# Side-chain preferences at the interface of a minibinder and EutN

The target was the bacterial ethanolamine utilization protein EutN: MYLAKVVGNVVSTSKDERLVGFKLLLTCRLDDQEKPVDNPEVCVDTVGAGTGEVVIVTKGSSARFAADREHAPIDATIVGIVDTVEMDD

The starting design was a minibinder of 70 residues: QRILRLEARFAYPPLGRPAYANVFIDPRGNFRFALDKRNRFRSEREYRESRDYLRRRGISYDPRYDPFAQ

Folding the sequences together gives this model.
Amino acid sequence: MYLAKVVGNVVSTSKDERLVGFKLLLTCRLDDQEKPVDNPEVCVDTVGAGTGEVVIVTKGSSARFAADREHAPIDATIVGIVDTVEMDD
Amino acid sequence: QRILRLEARFAYPPLGRPAYANVFIDPRGNFRFALDKRNRFRSEREYRESRDYLRRRGISYDPRYDPFAQ
Repeated sequence: MYLAKVVGNVVSTSKDERLVGFKLLLTCRLDDQEKPVDNPEVCVDTVGAGTGEVVIVTKGSSARFAADREHAPIDATIVGIVDTVEMDD
Repeated sequence: QRILRLEARFAYPPLGRPAYANVFIDPRGNFRFALDKRNRFRSEREYRESRDYLRRRGISYDPRYDPFAQ
């Protein structure tokens, strides 16, 4: 599970019927300083996130459960939208 | 590094509305959560379903901060 920023959406031209009906967003993982790291990743959106929002992403079997699709080829799912971030020093 | 505290909204089919959570990220990157007091559950069943739904997403539940724990 990690923080990411939504950087775009994926046009719903999926050929895999197991993904039909999902909203797909492009996200960049954020480090602990909220800086983008790694290449953009496609996530299933379950929360209605928009471009520029900070989101919580889960991966693996948890991502499949969060999308309610045990057998779909889902590796990452957006499960939450971050409203505020606070650091406790 | 540092502990991050997040106020986050989760879309919840069981509620038909957002569920609010406080999410904590420790310096090792471990996530913990508690349901936020801003939630207004109509029944104990609705509360338990919301809690269990978040737990199934693989976030460690922390009952110490849960305003509905008994």

The site on EutN centered on the strand running from Val79 to Met87, with which the binder's first strand paired through backbone hydrogen bonds. Beside it, target Met1, Tyr2, Leu3 and Ile56 formed a largely hydrophobic patch. A target helix contributed Ser62, Phe65 and Ala66, and loops supplied the acidic Asp32, Glu34 and Asp88.

All structures and effects on binding were computed, not measured, with each verdict resting on how the predicted interface was rated. Every mutant was made from, and compared with, the best design up to that point, termed the template.

## The hydrophobic patch and the paired strand

The first mutant changed Phe31 to Ile in the binder's third strand, where the phenyl ring had rested against target Met1, Tyr2 and Ile56. It was strongly disfavored by the calculation, which could not place the binder reliably. Isoleucine is hydrophobic too, but its shorter, branched side chain probably could not cover the patch as a flat ring did.

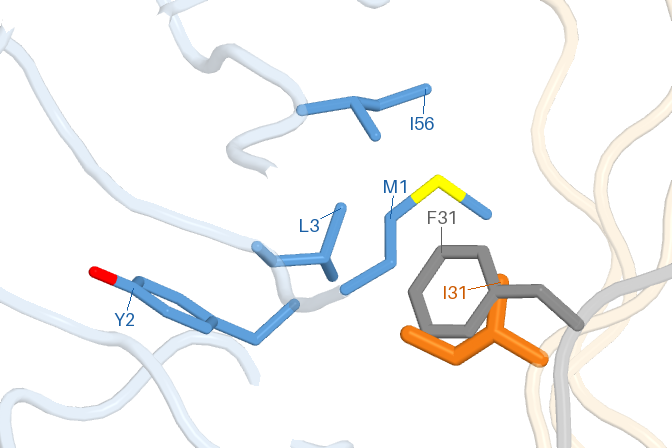
Binder Phe31 to Ile, with the old side chain in gray, the new one in orange, and target Met1, Tyr2, Leu3 and Ile56 in blue. In every panel, a dashed line is a polar contact in that particular model; the text follows the consensus of the predictions, so the two can differ.

Next, binder Ile3 to Val was combined with Phe10 to Asp. Ile3, in the N-terminal loop, had shared a backbone hydrogen bond with target Asp88, while Phe10, in the first strand, had lain over target Val79 and Gly80. The calculation disfavored the pair and gave no dependable model of the complex. A carboxylate on a nonpolar surface seemed the likelier cause, although the two changes were not separated.

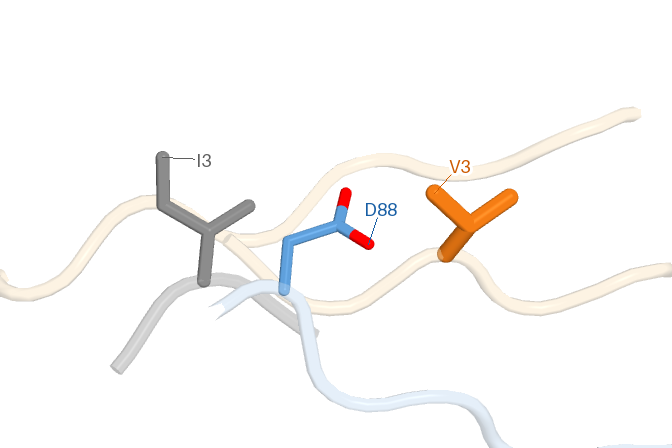
Binder Ile3 to Val near target Asp88, with the mutant superimposed on the template's pose.

Binder Phe10 to Ala, made alone, removed the ring that had covered target Val79 and Gly80. This mutant was heavily disfavored, and its binding mode was also uncertain. Because glycine has no side chain, it leaves room for a large residue from a neighboring strand, and alanine was presumably too small to fill that space.

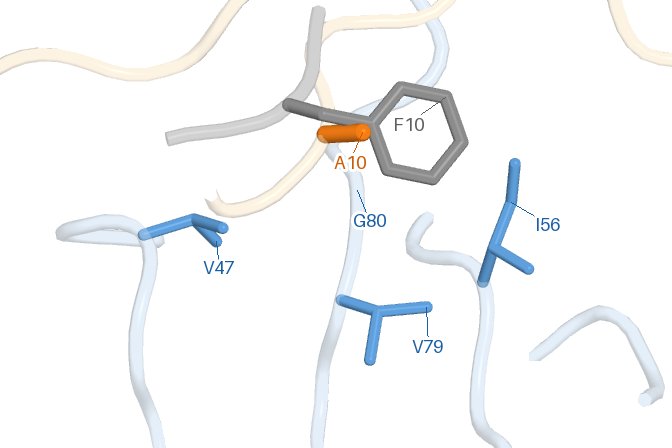
Binder Phe10 to Ala, shown with target Val47, Ile56, Val79 and Gly80.

Binder Ile3, whose only contact had been the backbone bond to target Asp88, was then changed to His. The calculation was essentially indifferent, and the starting design remained the template. His3 kept the bond, as might be expected of an interaction that needs no particular side chain. Elsewhere, binder Leu6 reached target Leu3 and binder Phe10 reached target Ile56, without evident benefit.

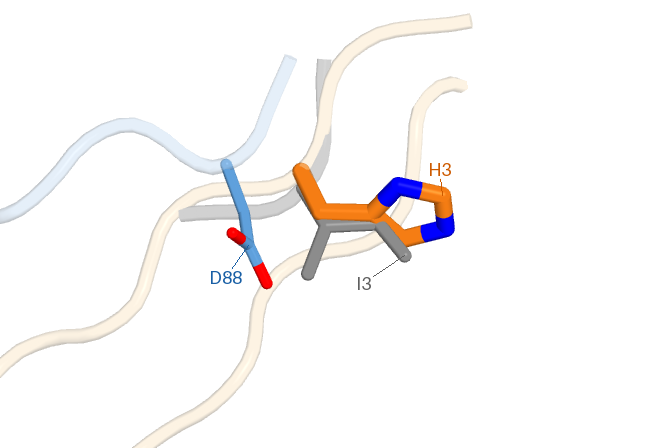
Binder Ile3 to His beside target Asp88.

Within the first strand, binder Leu6 to Phe enlarged a side chain that had sat against target Val82 and Val85. The change was disfavored by a wide margin. No trustworthy arrangement emerged from which to read new contacts, but a rigid ring may have fitted poorly in a space suited to leucine.

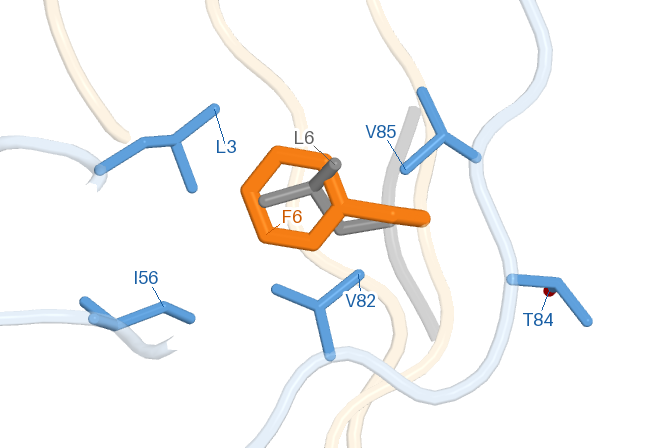
Binder Leu6 to Phe among target Leu3, Ile56, Val82, Thr84 and Val85.

The flanking binder residues were changed together, Arg5 to Tyr and Glu7 to His. Arg5 had formed a backbone bond and a salt bridge with target Glu86. Glu7 had paired with the backbone of target Asp83 and Thr84, made a further hydrogen bond and packing contact with Thr84, and lain near the like charge of Glu86. The mutant was neither favored nor disfavored, and was set aside. Both new residues kept only the backbone bonds, while binder Phe10 gained contact with target Ile56. Relief of the charge repulsion may have offset the lost side-chain interactions.

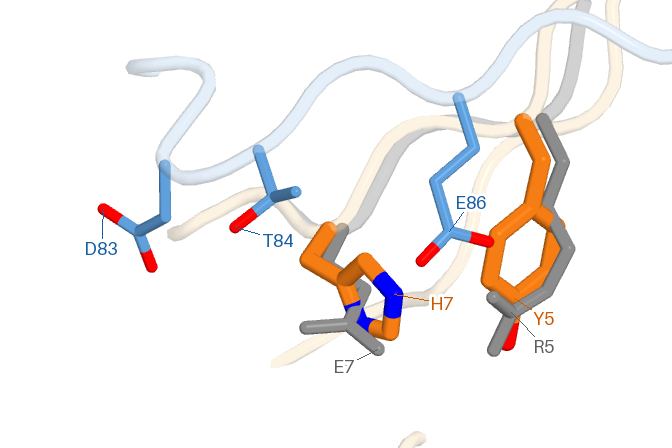
Binder Arg5 to Tyr and Glu7 to His opposite target Asp83, Thr84 and Glu86.

Binder Phe31 to Tyr added a hydroxyl to the ring that had touched target Met1, Tyr2 and Ile56. The calculation favored this mutant, which became the template. Tyr31 stayed against Met1 and Tyr2, gave up Ile56, and formed a hydrogen bond to the backbone of target Leu3, a residue that binder Leu6 now also touched. The advantage plausibly came from adding a polar anchor while keeping an aromatic face on the patch.

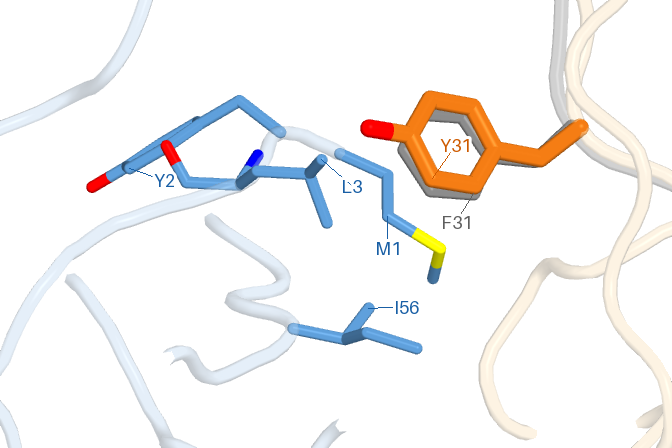
Binder Phe31 to Tyr, shown with target Met1, Tyr2, Leu3 and Ile56.

## The helix contact and the charged residues of the strand

In the binder's first helix, Arg57 to Leu replaced a charged residue that had leaned on target Ala66 and Val79. The change was strongly favored by the calculation and was carried forward. Leu57 retained both contacts, added target Phe65, and made a backbone hydrogen bond to target Thr58. Binder Tyr53 also met Phe65, and binder Phe10 met target Ile56. Leucine probably suited these nonpolar surroundings better than an arginine with no salt bridge to the target, allowing the helix to settle more closely.

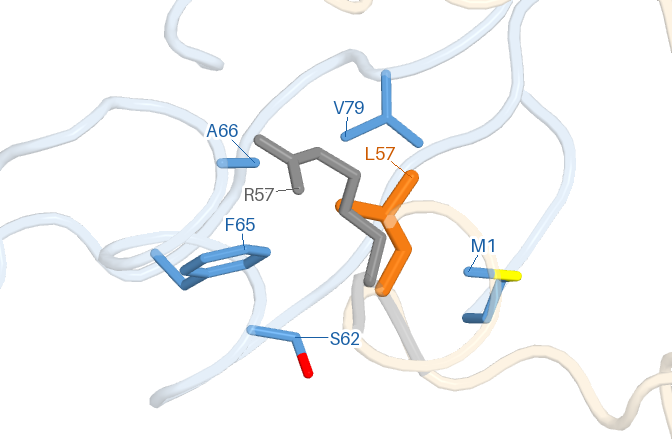
Binder Arg57 to Leu among target Met1, Ser62, Phe65, Ala66 and Val79.

The following mutant joined binder Glu7 to Arg with Ile59 to Phe. Glu7 had bonded to target Asp83 and Thr84, and the loop residue Ile59 had touched target Met1. The calculation showed no real preference, so neither change was kept. Arg7 preserved the backbone pairing but lost the other contacts with Thr84, and the salt bridge from binder Arg5 to target Glu86 disappeared. Phe59 reached target Ile56 as well as Met1, so gains and losses may have balanced.

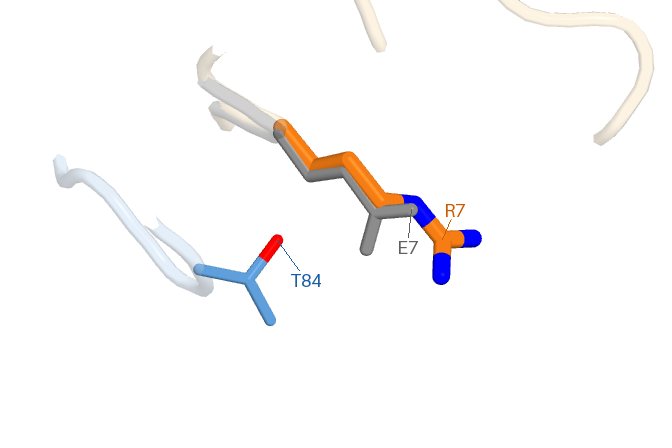
Binder Glu7 to Arg beside target Thr84.

Binder Arg9 to Tyr altered a first-strand residue that had formed salt bridges with target Glu53 and Asp83, packed against Ile81 and Asp83, and paired with the Ile81 backbone. This substitution was disfavored. Tyr9 maintained only the interactions with Ile81, suggesting that a positive charge near the two target carboxylates contributed something a neutral ring could not.

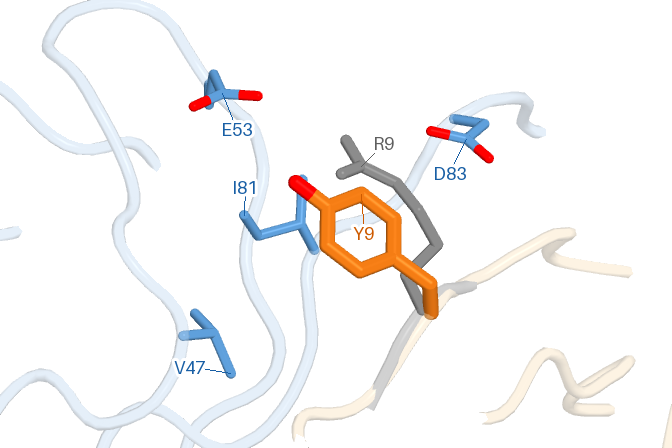
Binder Arg9 to Tyr, shown with target Val47, Glu53, Ile81 and Asp83.

Back in the helix, binder Arg56 was changed to His. The arginine had lain against target Phe65 and made a backbone hydrogen bond to target Ser62. The mutant came out about level with the template and was not adopted. His56 still touched Phe65 but lacked the bond to Ser62, which therefore appeared dispensable.

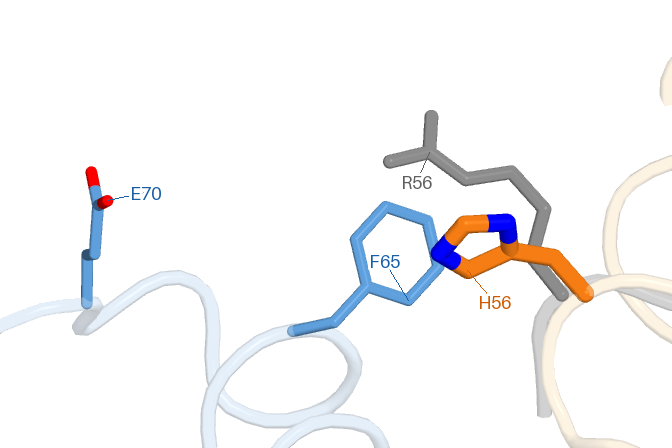
Binder Arg56 to His near target Phe65 and Glu70.

## The N-terminal segment and the nonpolar contacts

Binder Leu4 to Lys was made together with Tyr31 to Trp. Leu4, at the start of the first strand, had contacted target Met87, while Tyr31 had covered target Met1 and Tyr2 and bonded to the Leu3 backbone. The combination was favored by the calculation, and both changes entered the template. Trp31 lost the hydrogen bond but spanned target Met1, Tyr2, Leu3 and Ile56. Lys4 formed a backbone bond and a salt bridge with target Glu86, and lay against both Glu86 and Asp88.

The binder's N-terminus also rearranged. Gln1 engaged target Met87 and Asp88, Arg2 moved from target Met87 to Asp32, and Ile3 released its backbone bond to Asp88. Further along, binder Arg9 lost its bridge to target Glu53. Broader coverage of the patch and a better match to the acidic surface were both plausible explanations, and neither change could be credited alone.

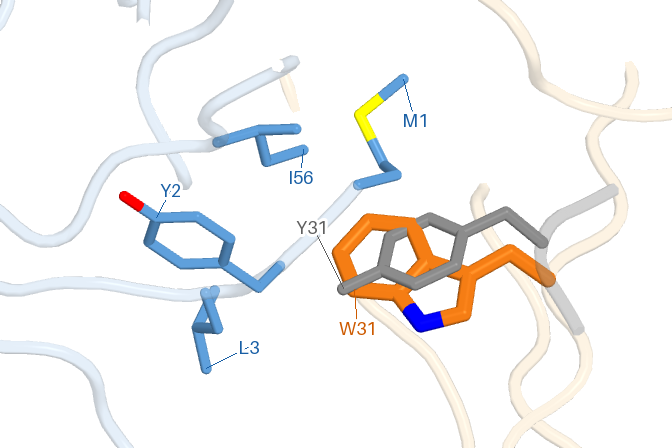
Binder Tyr31 to Trp, shown with target Met1, Tyr2, Leu3 and Ile56.

Two binder arginines were then replaced, Arg2 to Tyr and Arg5 to Ser. Arg2 had formed a salt bridge with target Asp32 and backbone bonds with Asp88, and Arg5 had held target Glu86 through both backbone and side chain. The calculation disfavored this mutant. Tyr2 merely rested against Asp88, Ser5 kept only its backbone bond, and binder Gln1 lost its hold on target Met87 and Asp88. Removing two positive charges from an acidic neighborhood was the likely cost. Since the Arg5 bridge had been lost in earlier mutants without a net penalty, Arg2 may have mattered more.

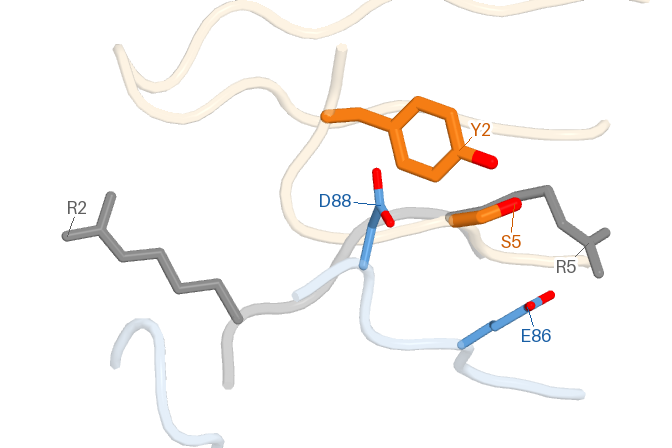
Binder Arg2 to Tyr and Arg5 to Ser near target Glu86 and Asp88, with the template superimposed on the mutant's pose.

In the same loop, binder Gln1 to Ile was paired with Ile3 to Leu. Gln1 had touched target Met87 and bonded to the Asp88 backbone. Ile3 had by now lodged among target Asp32, Glu34, Val85 and Met87, with a backbone bond to Asp32. These changes were disfavored. Ile1 only grazed target Asp88 and Asp89, and Leu3 made just a backbone bond to Asp88. Binder Arg2 lost its contacts with Asp32 and a backbone bond to Asp88. The loop seemed to have shifted, and new contacts from binder Lys4 to target Asp32, Glu34 and Val85 apparently did not compensate.

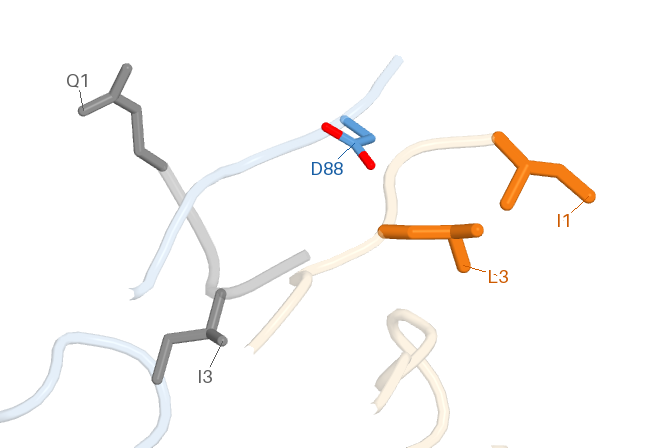
Binder Gln1 to Ile and Ile3 to Leu near target Asp88, with the template superimposed on the mutant's pose.

Binder Arg56 to Phe revisited the helix position that had contacted target Ser62 and Phe65. The result was sharply disfavored by the calculation. Phe56 preserved both interactions, yet the adjacent Leu57 lost contact with target Phe65 and Ala66. Histidine had been tolerated here, so a ring as such was unlikely to be the problem. The larger phenyl group may instead have kept Leu57 from seating against the target helix.

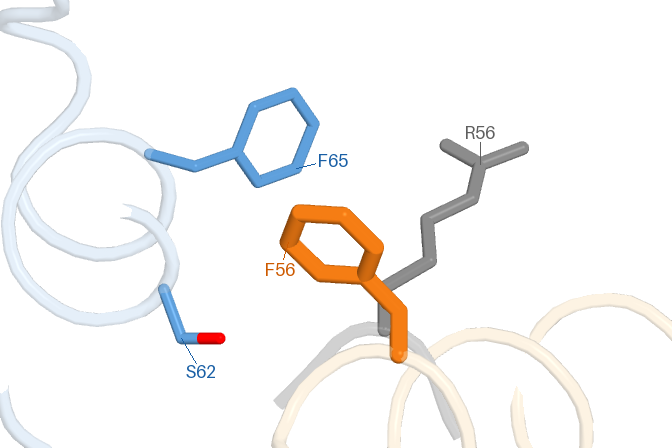
Binder Arg56 to Phe beside target Ser62 and Phe65.

Binder Lys4 to Asn removed the charge from a residue that had bridged to target Glu86 and touched Asp88. The calculation rated the two designs about equally, and lysine stayed. Asn4 kept the backbone bond to Glu86 and the contact with Asp88, and replaced the salt bridge with a hydrogen bond. A neutral polar partner for Glu86 thus appeared sufficient at this position.

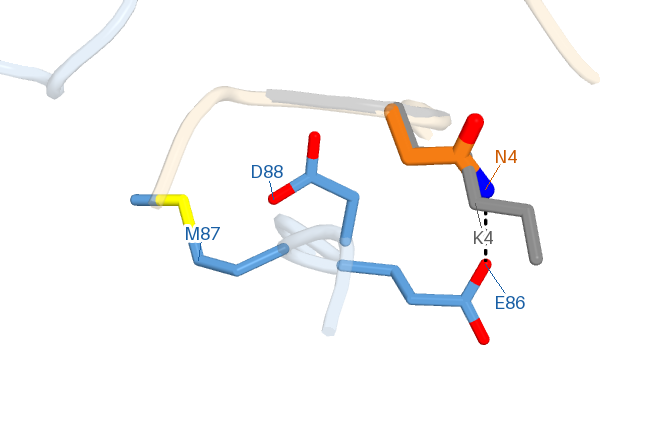
Binder Lys4 to Asn, shown with target Glu86, Met87 and Asp88.

Binder Leu6 to Phe was tested again in the current template, where the leucine had contacted target Leu3, Val82 and Val85. Once more the calculation strongly disfavored it. Phe6 kept those partners and added target Ile56, but the N-terminus was rearranged. Binder Gln1 and Arg2 lost hydrogen bonds to target Asp88, and Arg2 no longer packed against Asp32. Meanwhile binder Ile3 bonded to Asp88, and Lys4 engaged target Asp32 and Met87. The local contacts did not explain so large a penalty, although the result in both backgrounds was consistent with crowding.

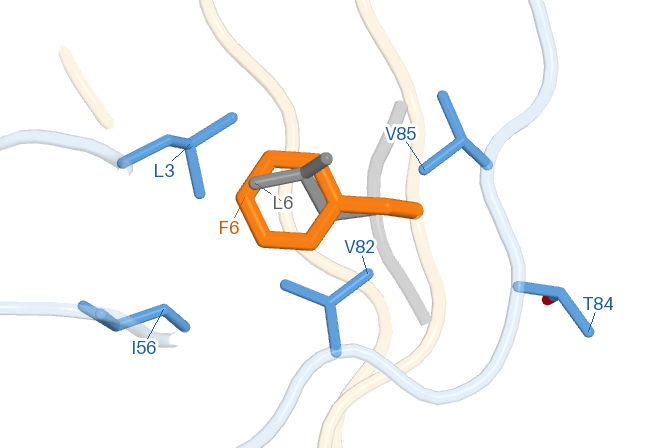
Binder Leu6 to Phe in the later template, among target Leu3, Ile56, Val82, Thr84 and Val85.

## The interface as a whole

The best design of the series differed from the start by Leu4 to Lys, Phe31 to Trp and Arg57 to Leu. The calculation favored it greatly over the starting design, and its interface was predicted with confidence.

Its sequence was: QRIKRLEARFAYPPLGRPAYANVFIDPRGNWRFALDKRNRFRSEREYRESRDYLRRLGISYDPRYDPFAQ

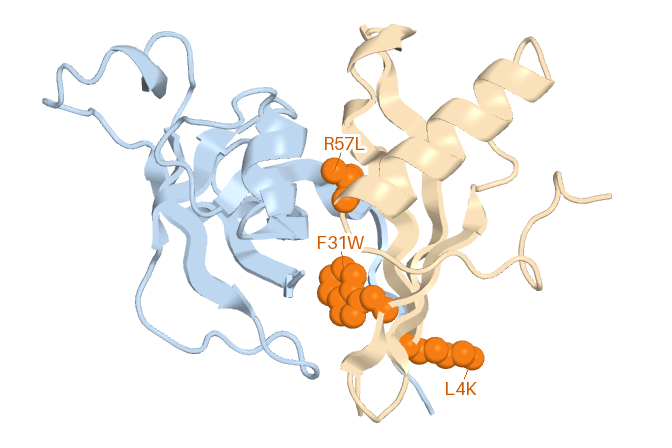
The final complex, with EutN in pale blue, the binder in pale orange, and the changed side chains Lys4, Trp31 and Leu57 as orange spheres.

Overall, the predictions favored a binder that paired its first strand with the EutN strand from Val79 to Met87 and set well-fitted nonpolar side chains around it. Binder position 31 called for an aromatic ring over the patch at target Met1 and Tyr2, with tyrosine preferred to phenylalanine, and tryptophan preferred in turn when accompanied by Lys4. Leucine was favored at position 57, against target Phe65, Ala66 and Val79, and at position 6, against target Leu3, Val82 and Val85. Position 10 was best served by phenylalanine over target Val79 and Gly80.

Around this core, the predictions favored polar partners for the target's acidic residues: arginine at binder position 9 for Asp83, the arginines at 2 and 5, taken together, for Asp32 and Glu86, and lysine or asparagine at 4 for Glu86. Position 7 tolerated other side chains in double mutants that kept its backbone pairing. The predictions argued against removing the ring at 10 or 31, introducing phenylalanine at 6 or 56, and disturbing the N-terminal loop once it lay against target Asp32 and Met87.